Scientist: The starting design is an antibody Fv against a helix-turn-helix domain protein.

The target sequence: MKYNEILRKERKKRNIKVKDLAEVLNVKEDTYYKYEQGKNEPDLDTMIKLADYYNVSMDYISGRYEDKRNKDT

The starting Fv: VH: QVQLVQSGAEVKKPGSSVKVSCKASGYTFTRRLINWVRQAPGQGLEWMGRVYASVGYIDYAEKFKKRVTITADKSTSTAYMELSSLRSEDTAVYYCARVEGILLAPAYWGQGTLVTVSS VL: EIVLTQSPDFQSVTPKEKVTITCSANSALNIIYWYQQKPDQSPKLWVHGKKPADSGVPSRFSGSGSGTDFTLTINSLEAEDAATYYCHHDYKSQATFGGGTKVEIK

Modelled complex:
């Protein structure tokens, strides 16, 4: 699963509005939508903030999660 | 309970270095940003930088970039801030502060560490 | 680099009156955070954008503004509100604080 699909999944799973997420990330809603569409990659700062926001590992949210041995503990 | 416990007060001579520790408990240390902020007596808050421990990501404020080293030890859940080439104007209380994810802002603060630089 | 300029530096205000503190940014921002700090204490996250940061923050506190100009309002000042207030912003890889506004009871 690619990073953009993970971002969409985690936001929808939590019933979070793009408006609210874009606000705390200090980006425009259109910019955030492009992250979920895979049209623009978030920079590392933004990906870290998203991992913090969702309380998930960077390996998972970046799409690098390959198996349970790579889980952040 | 989320808790950040900092190392004790220090008295330093000009030109030396200080390393302040911030031990975290009550949450997954590697999944949260920790900021370093200082406050000189009677002065405002100054952001110094931050660390994200799981990948060793570090941001430094431009003012401090040449003198500050921020690190984290995942095995002890401890963040460190080291300030070198100390001057009298570096006398301040140094805070660590954990970001609260849904606010993306420092919400849990350590008790502060007073560093006094005197000749 | 984002610079936050607070005004005024100091206010002495009669209890029950309205307090207004401003924070001006040199670039347009989506959101501003406000911190309260009492003497010899760590700062506390107080207002997140427009609303109190948690249930422990009295509803008399609110934020307003957009773009470059933001305001913290205390609708009816109470004695326990005497403190220094800082605005704060995190943009990309940099964060910053305003210079602070000290509020005292007249």
């Amino acid at each position: 699963m690619k990073y953009n699909e993970i971002l969409r999944k985690e936001r929808k799973k939590r019933n979070i509005k793009v408006k609210d997420l874009a606000e705390v990330l200090n980006v425009k809603e259109d910019t955030y939508y492009k992250y979920e569409q895979g049209k623009n990659e978030p920079d590392l700062d933004t990906m870290i903030k998203l991992a913090d926001y969702y309380n998930v590992s960077m390996d998972y949210i970046s799409g690098r999660y390959e198996d349970k041995r790579n889980k952040d503990t | 309970q989320v808790q950040l416990v900092q190392s004790g007060a220090e008295v330093k001579k000009p030109g030396s270095s200080v390393k302040v520790s911030c031990k975290a408990s009550g949450y997954t240390f590697t999944r949260r940003l920790i900021n370093w902020v200082r406050q000189a007596p009677g002065q405002g808050l100054e952001w110094m930088g931050r660390v994200y421990a799981s990948v060793g990501y570090i941001d430094y404020a431009e003012k401090f970039k040449k003198r500050v080293t921020i690190t984290a030890d995942k095995s002890t859940s401890t963040a460190y801030m080291e300030l070198s080439s100390l001057r009298s104007e570096d006398t301040a209380v140094y805070y660590c502060a954990r970001v609260e994810g849904i606010l993306l802002a420092p919400a849990y603060w350590g008790q502060g560490t007073l560093v006094t630089v005197s000749s | 680099e984002i610079v936050l300029t607070q005004s005024p530096d100091f206010q002495s205000v009669t209890p029950k009156e309205k307090v207004t503190i401003t924070c001006s940014a040199n670039s347009a921002l989506n959101i501003i955070y406000w911190y309260q700090q009492k003497p010899d204490q760590s700062p506390k996250l107080w207002v997140h954008g427009k609303k109190p940061a948690d249930s422990g923050v009295p509803s008399r506190f609110s934020g307003s503004g957009s773009g470059t100009d933001f305001t913290l309002t205390i609708n009816s000042l109470e004695a326990e509100d005497a403190a220094t207030y800082y605005c704060h912003h995190d943009y990309k890889s940099q964060a910053t604080f305003g210079g602070g506004t000290k509020v005292e009871i007249k």

How does it sit?

Colleague: All structures and changes in binding here come from computation, not measurement. Numbering runs sequentially along each chain. Antibody residues carry HC or LC, for heavy or light chain, and all others belong to the target.

The heavy chain covers the target helix bearing Asp45, Ile48, Lys49 and Asp52. HC Leu33, HC Tyr52 and HC Tyr57 lie against Ile48, while HC Arg32 pairs with Asp52 and HC Arg50 with Asp45. The light chain reaches the stretch from Ala22 to Val27, and LC Asp90 pairs with Lys49.

Scientist: What about leucine in place of both HC Tyr52 and HC Ser54? In CDR-H2, the tyrosine rests on Ile48 and Met58, and the serine grazes Met58 and Asp72.

Colleague: Computed binding goes down sharply, and the mutant has no reliable pose. Leucine may cover that hydrophobic patch less well than a ring, or suit the serine's polar surroundings poorly. The pair doesn't separate those possibilities.

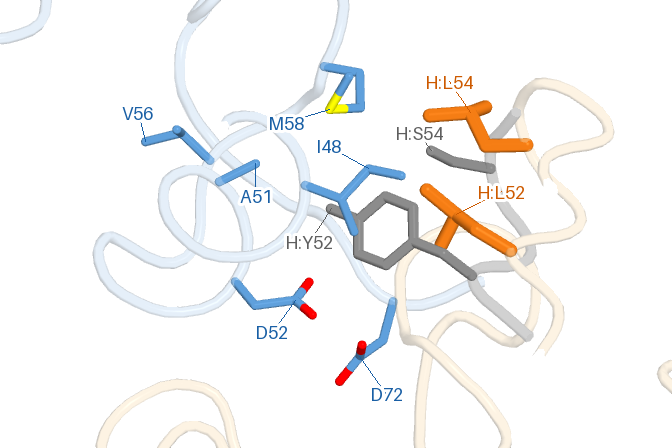
Leucine in place of HC Tyr52 and HC Ser54 near target Ile48, Met58 and Asp72, with old side chains gray, new ones orange and target residues blue. The close-ups each come from a single predicted structure, whose polar contacts are dashed; a bond that most other predictions lack is treated as absent in the text.

Scientist: And lysine in place of HC Arg32, with valine in place of LC Ile32? The CDR-H1 arginine forms a salt bridge with Asp52, hydrogen-bonds to its backbone and touches Asn55. The CDR-L1 isoleucine makes no lasting contact.

Colleague: This is predicted to boost binding, so both substitutions enter the running best. Lysine keeps the bonds to Asp52 without the Asn55 contact, and valine stays clear of the target. A slimmer positive group may fit more easily, but the contacts don't explain the gain or show which substitution supplies it.

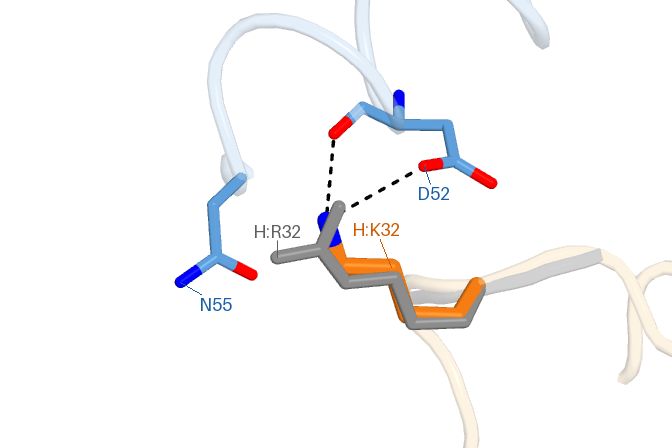
Lysine in place of HC Arg32, with target Asp52 and Asn55.

Scientist: HC Leu104, in CDR-H3, nestles among Val24, Leu25, Lys49 and Tyr53. LC Lys92, in CDR-L3, pairs with Asp43 and bonds through its backbone to Lys49. What happens with tryptophan in place of the leucine and serine in place of the lysine?

Colleague: The pair is computed to be highly unfavorable, with no dependable placement on the target. Tryptophan could overfill the leucine's niche, and serine cannot form a salt bridge. Either might be responsible.

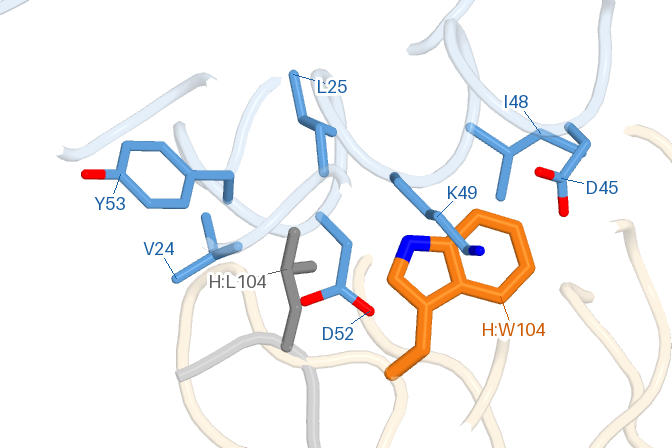
Tryptophan in place of HC Leu104, overlaid on the earlier pose, with target Val24, Leu25, Lys49 and Tyr53.

Scientist: How about tyrosine in place of both HC Lys32 and HC Gly101? The lysine holds Asp52, and the CDR-H3 glycine just brushes Asp52 and Tyr53.

Colleague: That is predicted to impair binding severely. HC Tyr32 leans on Asp52 and hydrogen-bonds to Asn55, which HC Tyr101 also touches. The salt bridge is gone, however, and HC Arg31 loses its packing on Asn55 and its bond to the Lys68 backbone. Lost charge pairing and added bulk may both contribute.

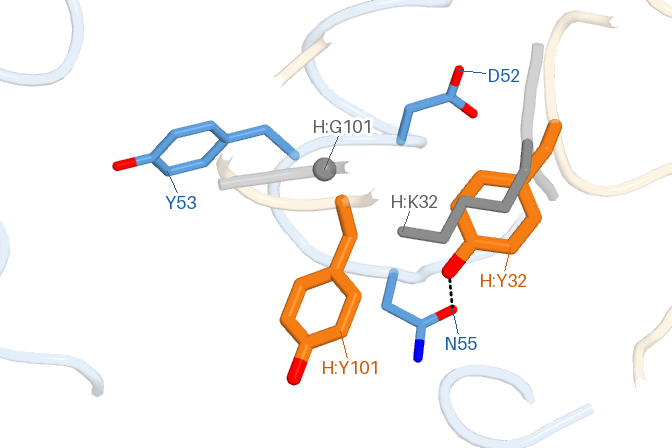
Tyrosine in place of HC Lys32 and HC Gly101, with target Asp52, Tyr53 and Asn55.

Scientist: Suppose we take tryptophan in place of HC Arg31 and glutamine in place of HC Arg50. The first arginine bonds to the backbones of Asn55 and Lys68 and lies against Asn55 and Val56. The second pairs with Asp45, close to the like charge of Lys49.

Colleague: Computed binding goes down. Tryptophan lies along Asn55, Val56 and Ser57 without those hydrogen bonds, and glutamine finds no stable partner. LC Ser93 gains a bond to Asp45, but the arginines' polar contacts together seem worth more than their replacements.

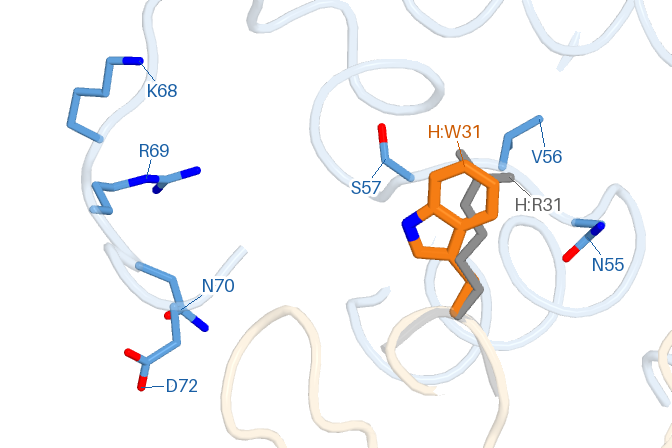
Tryptophan in place of HC Arg31, with target Asn55, Val56, Ser57 and Lys68.

Scientist: What does tryptophan in place of HC Gly101 do alone, at that light contact with Asp52 and Tyr53?

Colleague: It is predicted to diminish binding greatly, and the complex has no convincing pose. A glycine with little contact needn't mark an empty pocket. The loop may pass too near the helix for a large ring, or need glycine's backbone freedom.

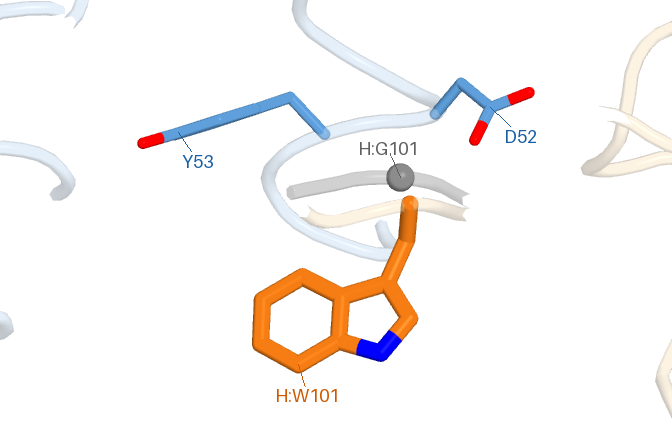
Tryptophan in place of HC Gly101, with target Asp52 and Tyr53.

Scientist: HC Thr30, in CDR-H1, touches and hydrogen-bonds to Asp72 in the target's tail. How does tyrosine in place of that threonine fare?

Colleague: The substitution is computed to be unfavorable. Tyrosine makes no persistent contact, and neighboring HC Arg31 loses its Asn55 packing and Lys68 bond. Both side chains have a hydroxyl, but the shorter one probably holds it where Asp72 can use it.

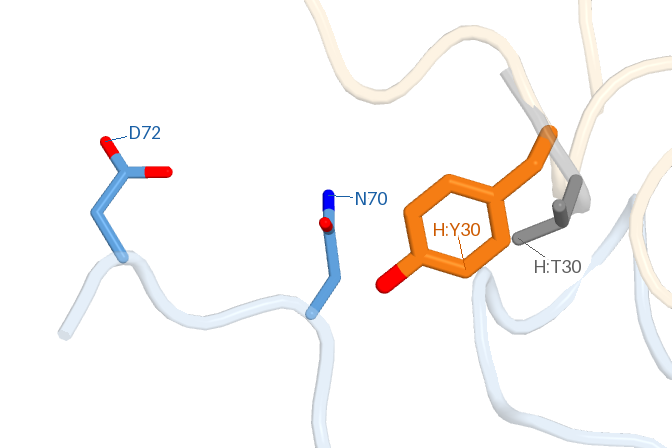
Tyrosine in place of HC Thr30, with target Asn70 and Asp72.

Scientist: What about asparagine in place of HC Gly101, again beside Asp52 and Tyr53?

Colleague: Computed binding goes down, though less than with tryptophan. Asparagine gains no regular partner, and HC Arg31 loses its bond to Lys68. Even a modest side chain carries a cost, which fits a need for little bulk or an unusual backbone shape here.

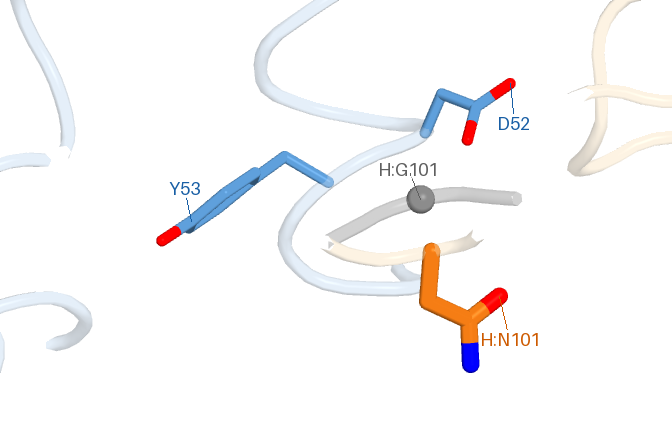
Asparagine in place of HC Gly101, with target Asp52 and Tyr53.

Scientist: Consider isoleucine in place of HC Arg31 and tyrosine in place of HC Leu104. The arginine holds the Asn55 loop and Lys68, and the leucine sits among Val24, Leu25, Lys49 and Tyr53.

Colleague: A large drop in binding is predicted, and the antibody shifts on the target. Isoleucine loses contact, while tyrosine keeps only Val24. HC Lys32 lets go of Asp52, and HC Leu33 leaves Ile48. A ring too big for the niche could cause that shift, but so could losing the arginine's hold.

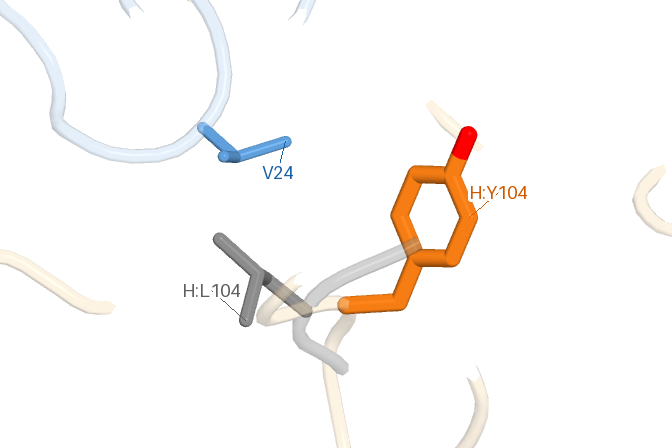
Tyrosine in place of HC Leu104 near target Val24, with the old binder overlaid on the new pose.

Scientist: And asparagine in place of HC Tyr52, the ring on Ile48 and Met58?

Colleague: This is computed to be strongly unfavorable, leaving no trustworthy pose. Here the tyrosine changes alone. Together with the earlier leucine mutant, that suggests the patch needs a broad aromatic face, which a small polar amide cannot offer.

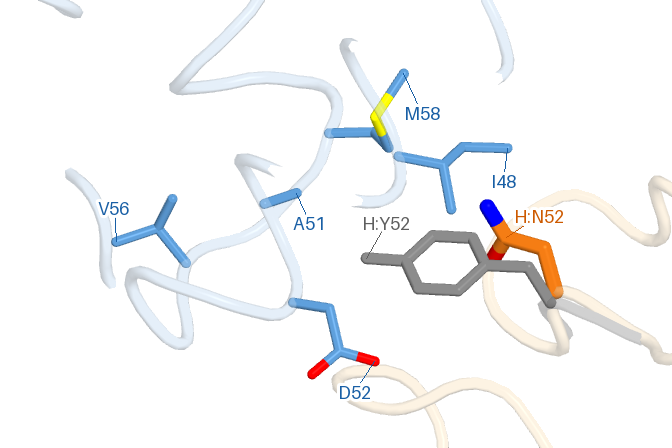
Asparagine in place of HC Tyr52, overlaid on the earlier pose, with target Ile48 and Met58.

Scientist: HC Asp59, in CDR-H2, sits near the like charge of Asp45. What does glutamate in place of that aspartate do?

Colleague: It is predicted to impair binding substantially. Glutamate makes no lasting target contact, so the close approach of like charges disappears, and LC His89 picks up Asn26. Those contacts don't account for the loss.

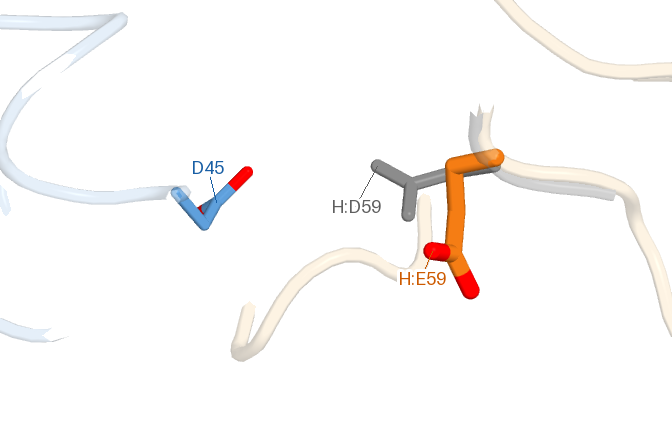
Glutamate in place of HC Asp59, with target Asp45.

Scientist: How about leucine in place of HC Ser54, with asparagine in place of LC Lys92? The serine skims Met58 and Asp72, and the lysine contacts Asp43 and Lys49.

Colleague: Computed binding goes down steeply, and no pose is well supported. Asparagine gives up the charge that pairs with Asp43, while leucine cannot hydrogen-bond through its side chain. Both mutants carrying this leucine fare poorly, but each has another substitution, so its own effect is unresolved.

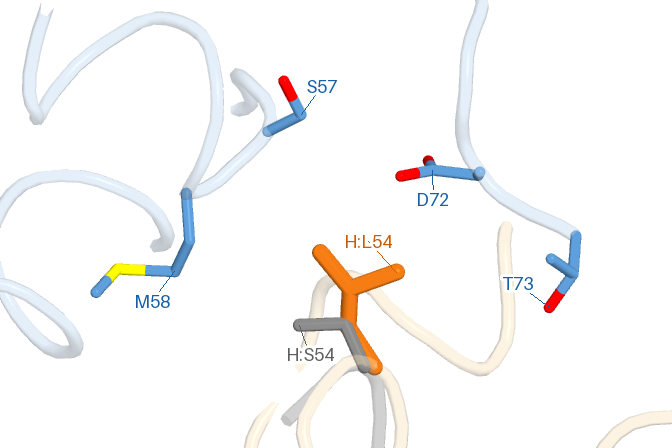
Leucine in place of HC Ser54, with target Ser57, Met58 and Asp72.

Scientist: What of aspartate in place of LC Lys92 alone, where the lysine pairs with Asp43 and its backbone bonds to Lys49?

Colleague: The reversal is predicted to diminish binding drastically, again without a credible pose. A negative charge would probably be repelled by Asp43 and Asp45. The serine and asparagine mutants also fit a preference for positive charge here, though they don't isolate it.

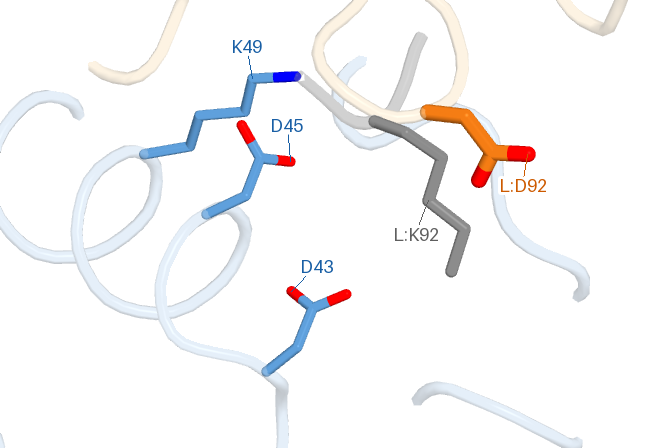
Aspartate in place of LC Lys92, overlaid on the earlier pose, with target Asp43, Asp45 and Lys49.

Scientist: Take asparagine in place of HC Ser54 and threonine in place of LC Tyr91. The serine hardly reaches Met58 and Asp72, and the CDR-L3 tyrosine rests on Asn26.

Colleague: Computed binding goes up, and both join the running best. Asparagine lies against Met58 and hydrogen-bonds to its backbone, while threonine keeps the Asn26 contact. HC Arg31 gains a bond to the Arg69 backbone, although LC Lys92 loses its bond to Lys49. The amide's extra reach is a plausible reason, but threonine may contribute too.

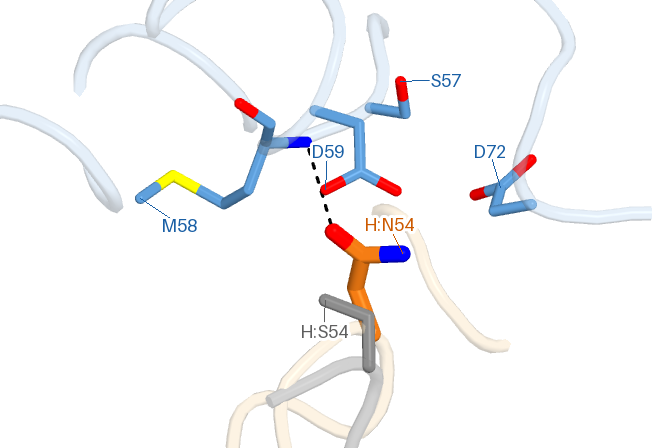
Asparagine in place of HC Ser54, with target Ser57, Met58, Asp59 and Asp72.

Scientist: And proline in place of HC Ile102, a CDR-H3 residue that only grazes Val24 and Tyr53?

Colleague: That is predicted to improve binding, so it carries into the running best. Proline touches the same residues just as lightly, but HC Val99 now meets Asp52 and HC Arg31 meets Asn70. It may stiffen the loop in a shape that suits the target.

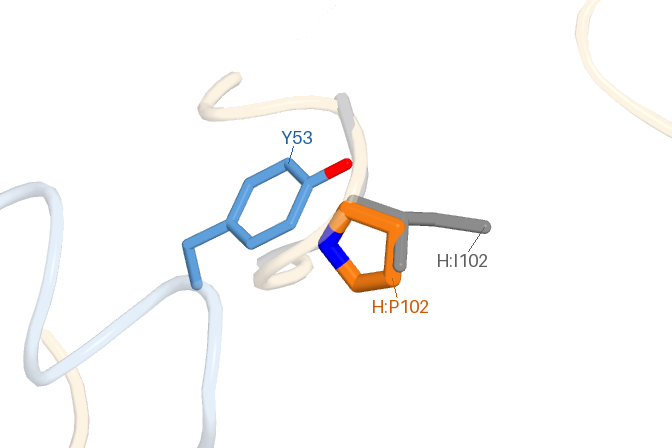
Proline in place of HC Ile102, with target Tyr53.

Scientist: Which design is best overall?

Colleague: The one combining HC Lys32, HC Asn54, HC Pro102, LC Val32 and LC Thr91. Its predicted binding is far better than the starting design's, and its interface is modelled with confidence.

Its sequence is: VH: QVQLVQSGAEVKKPGSSVKVSCKASGYTFTRKLINWVRQAPGQGLEWMGRVYANVGYIDYAEKFKKRVTITADKSTSTAYMELSSLRSEDTAVYYCARVEGPLLAPAYWGQGTLVTVSS VL: EIVLTQSPDFQSVTPKEKVTITCSANSALNIVYWYQQKPDQSPKLWVHGKKPADSGVPSRFSGSGSGTDFTLTINSLEAEDAATYYCHHDTKSQATFGGGTKVEIK

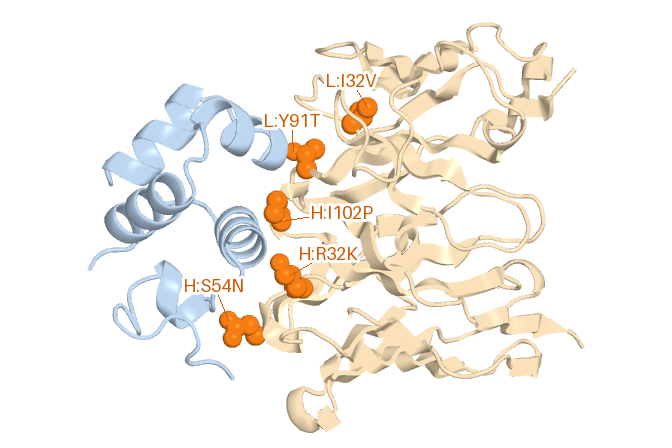
The whole final complex, with the target pale blue, the antibody pale orange and side chains that differ from the start as orange spheres.

Scientist: So what does this target want from a binder?

Colleague: The predictions favor a hydrophobic center ringed by polar partners. In the center, they favor an aromatic at HC 52 over Ile48 and Met58, and probably a leucine-sized residue at HC 104 by Val24, Leu25 and Tyr53. Around it, the best design sets HC Lys32 against Asp52, HC Arg50 against Asp45 and LC Asp90 against Lys49. HC Arg31 holds the Asn55 loop and the tail. Compact hydrogen-bonding side chains serve Asp72 from HC 30, the Met58 backbone from HC 54 and Asn26 from LC 91, while CDR-H3 does best with HC Gly101 and HC Pro102.

The predictions argue against added bulk at HC 30 or HC 101, a small polar residue at HC 52, glutamate at HC 59 and negative charge at LC 92, although that lysine has no steady target contact in the final model. More tentatively, since these come from paired substitutions, they disfavor aromatic rings at HC 104 and the loss of positive charge at HC 31, HC 32 or HC 50.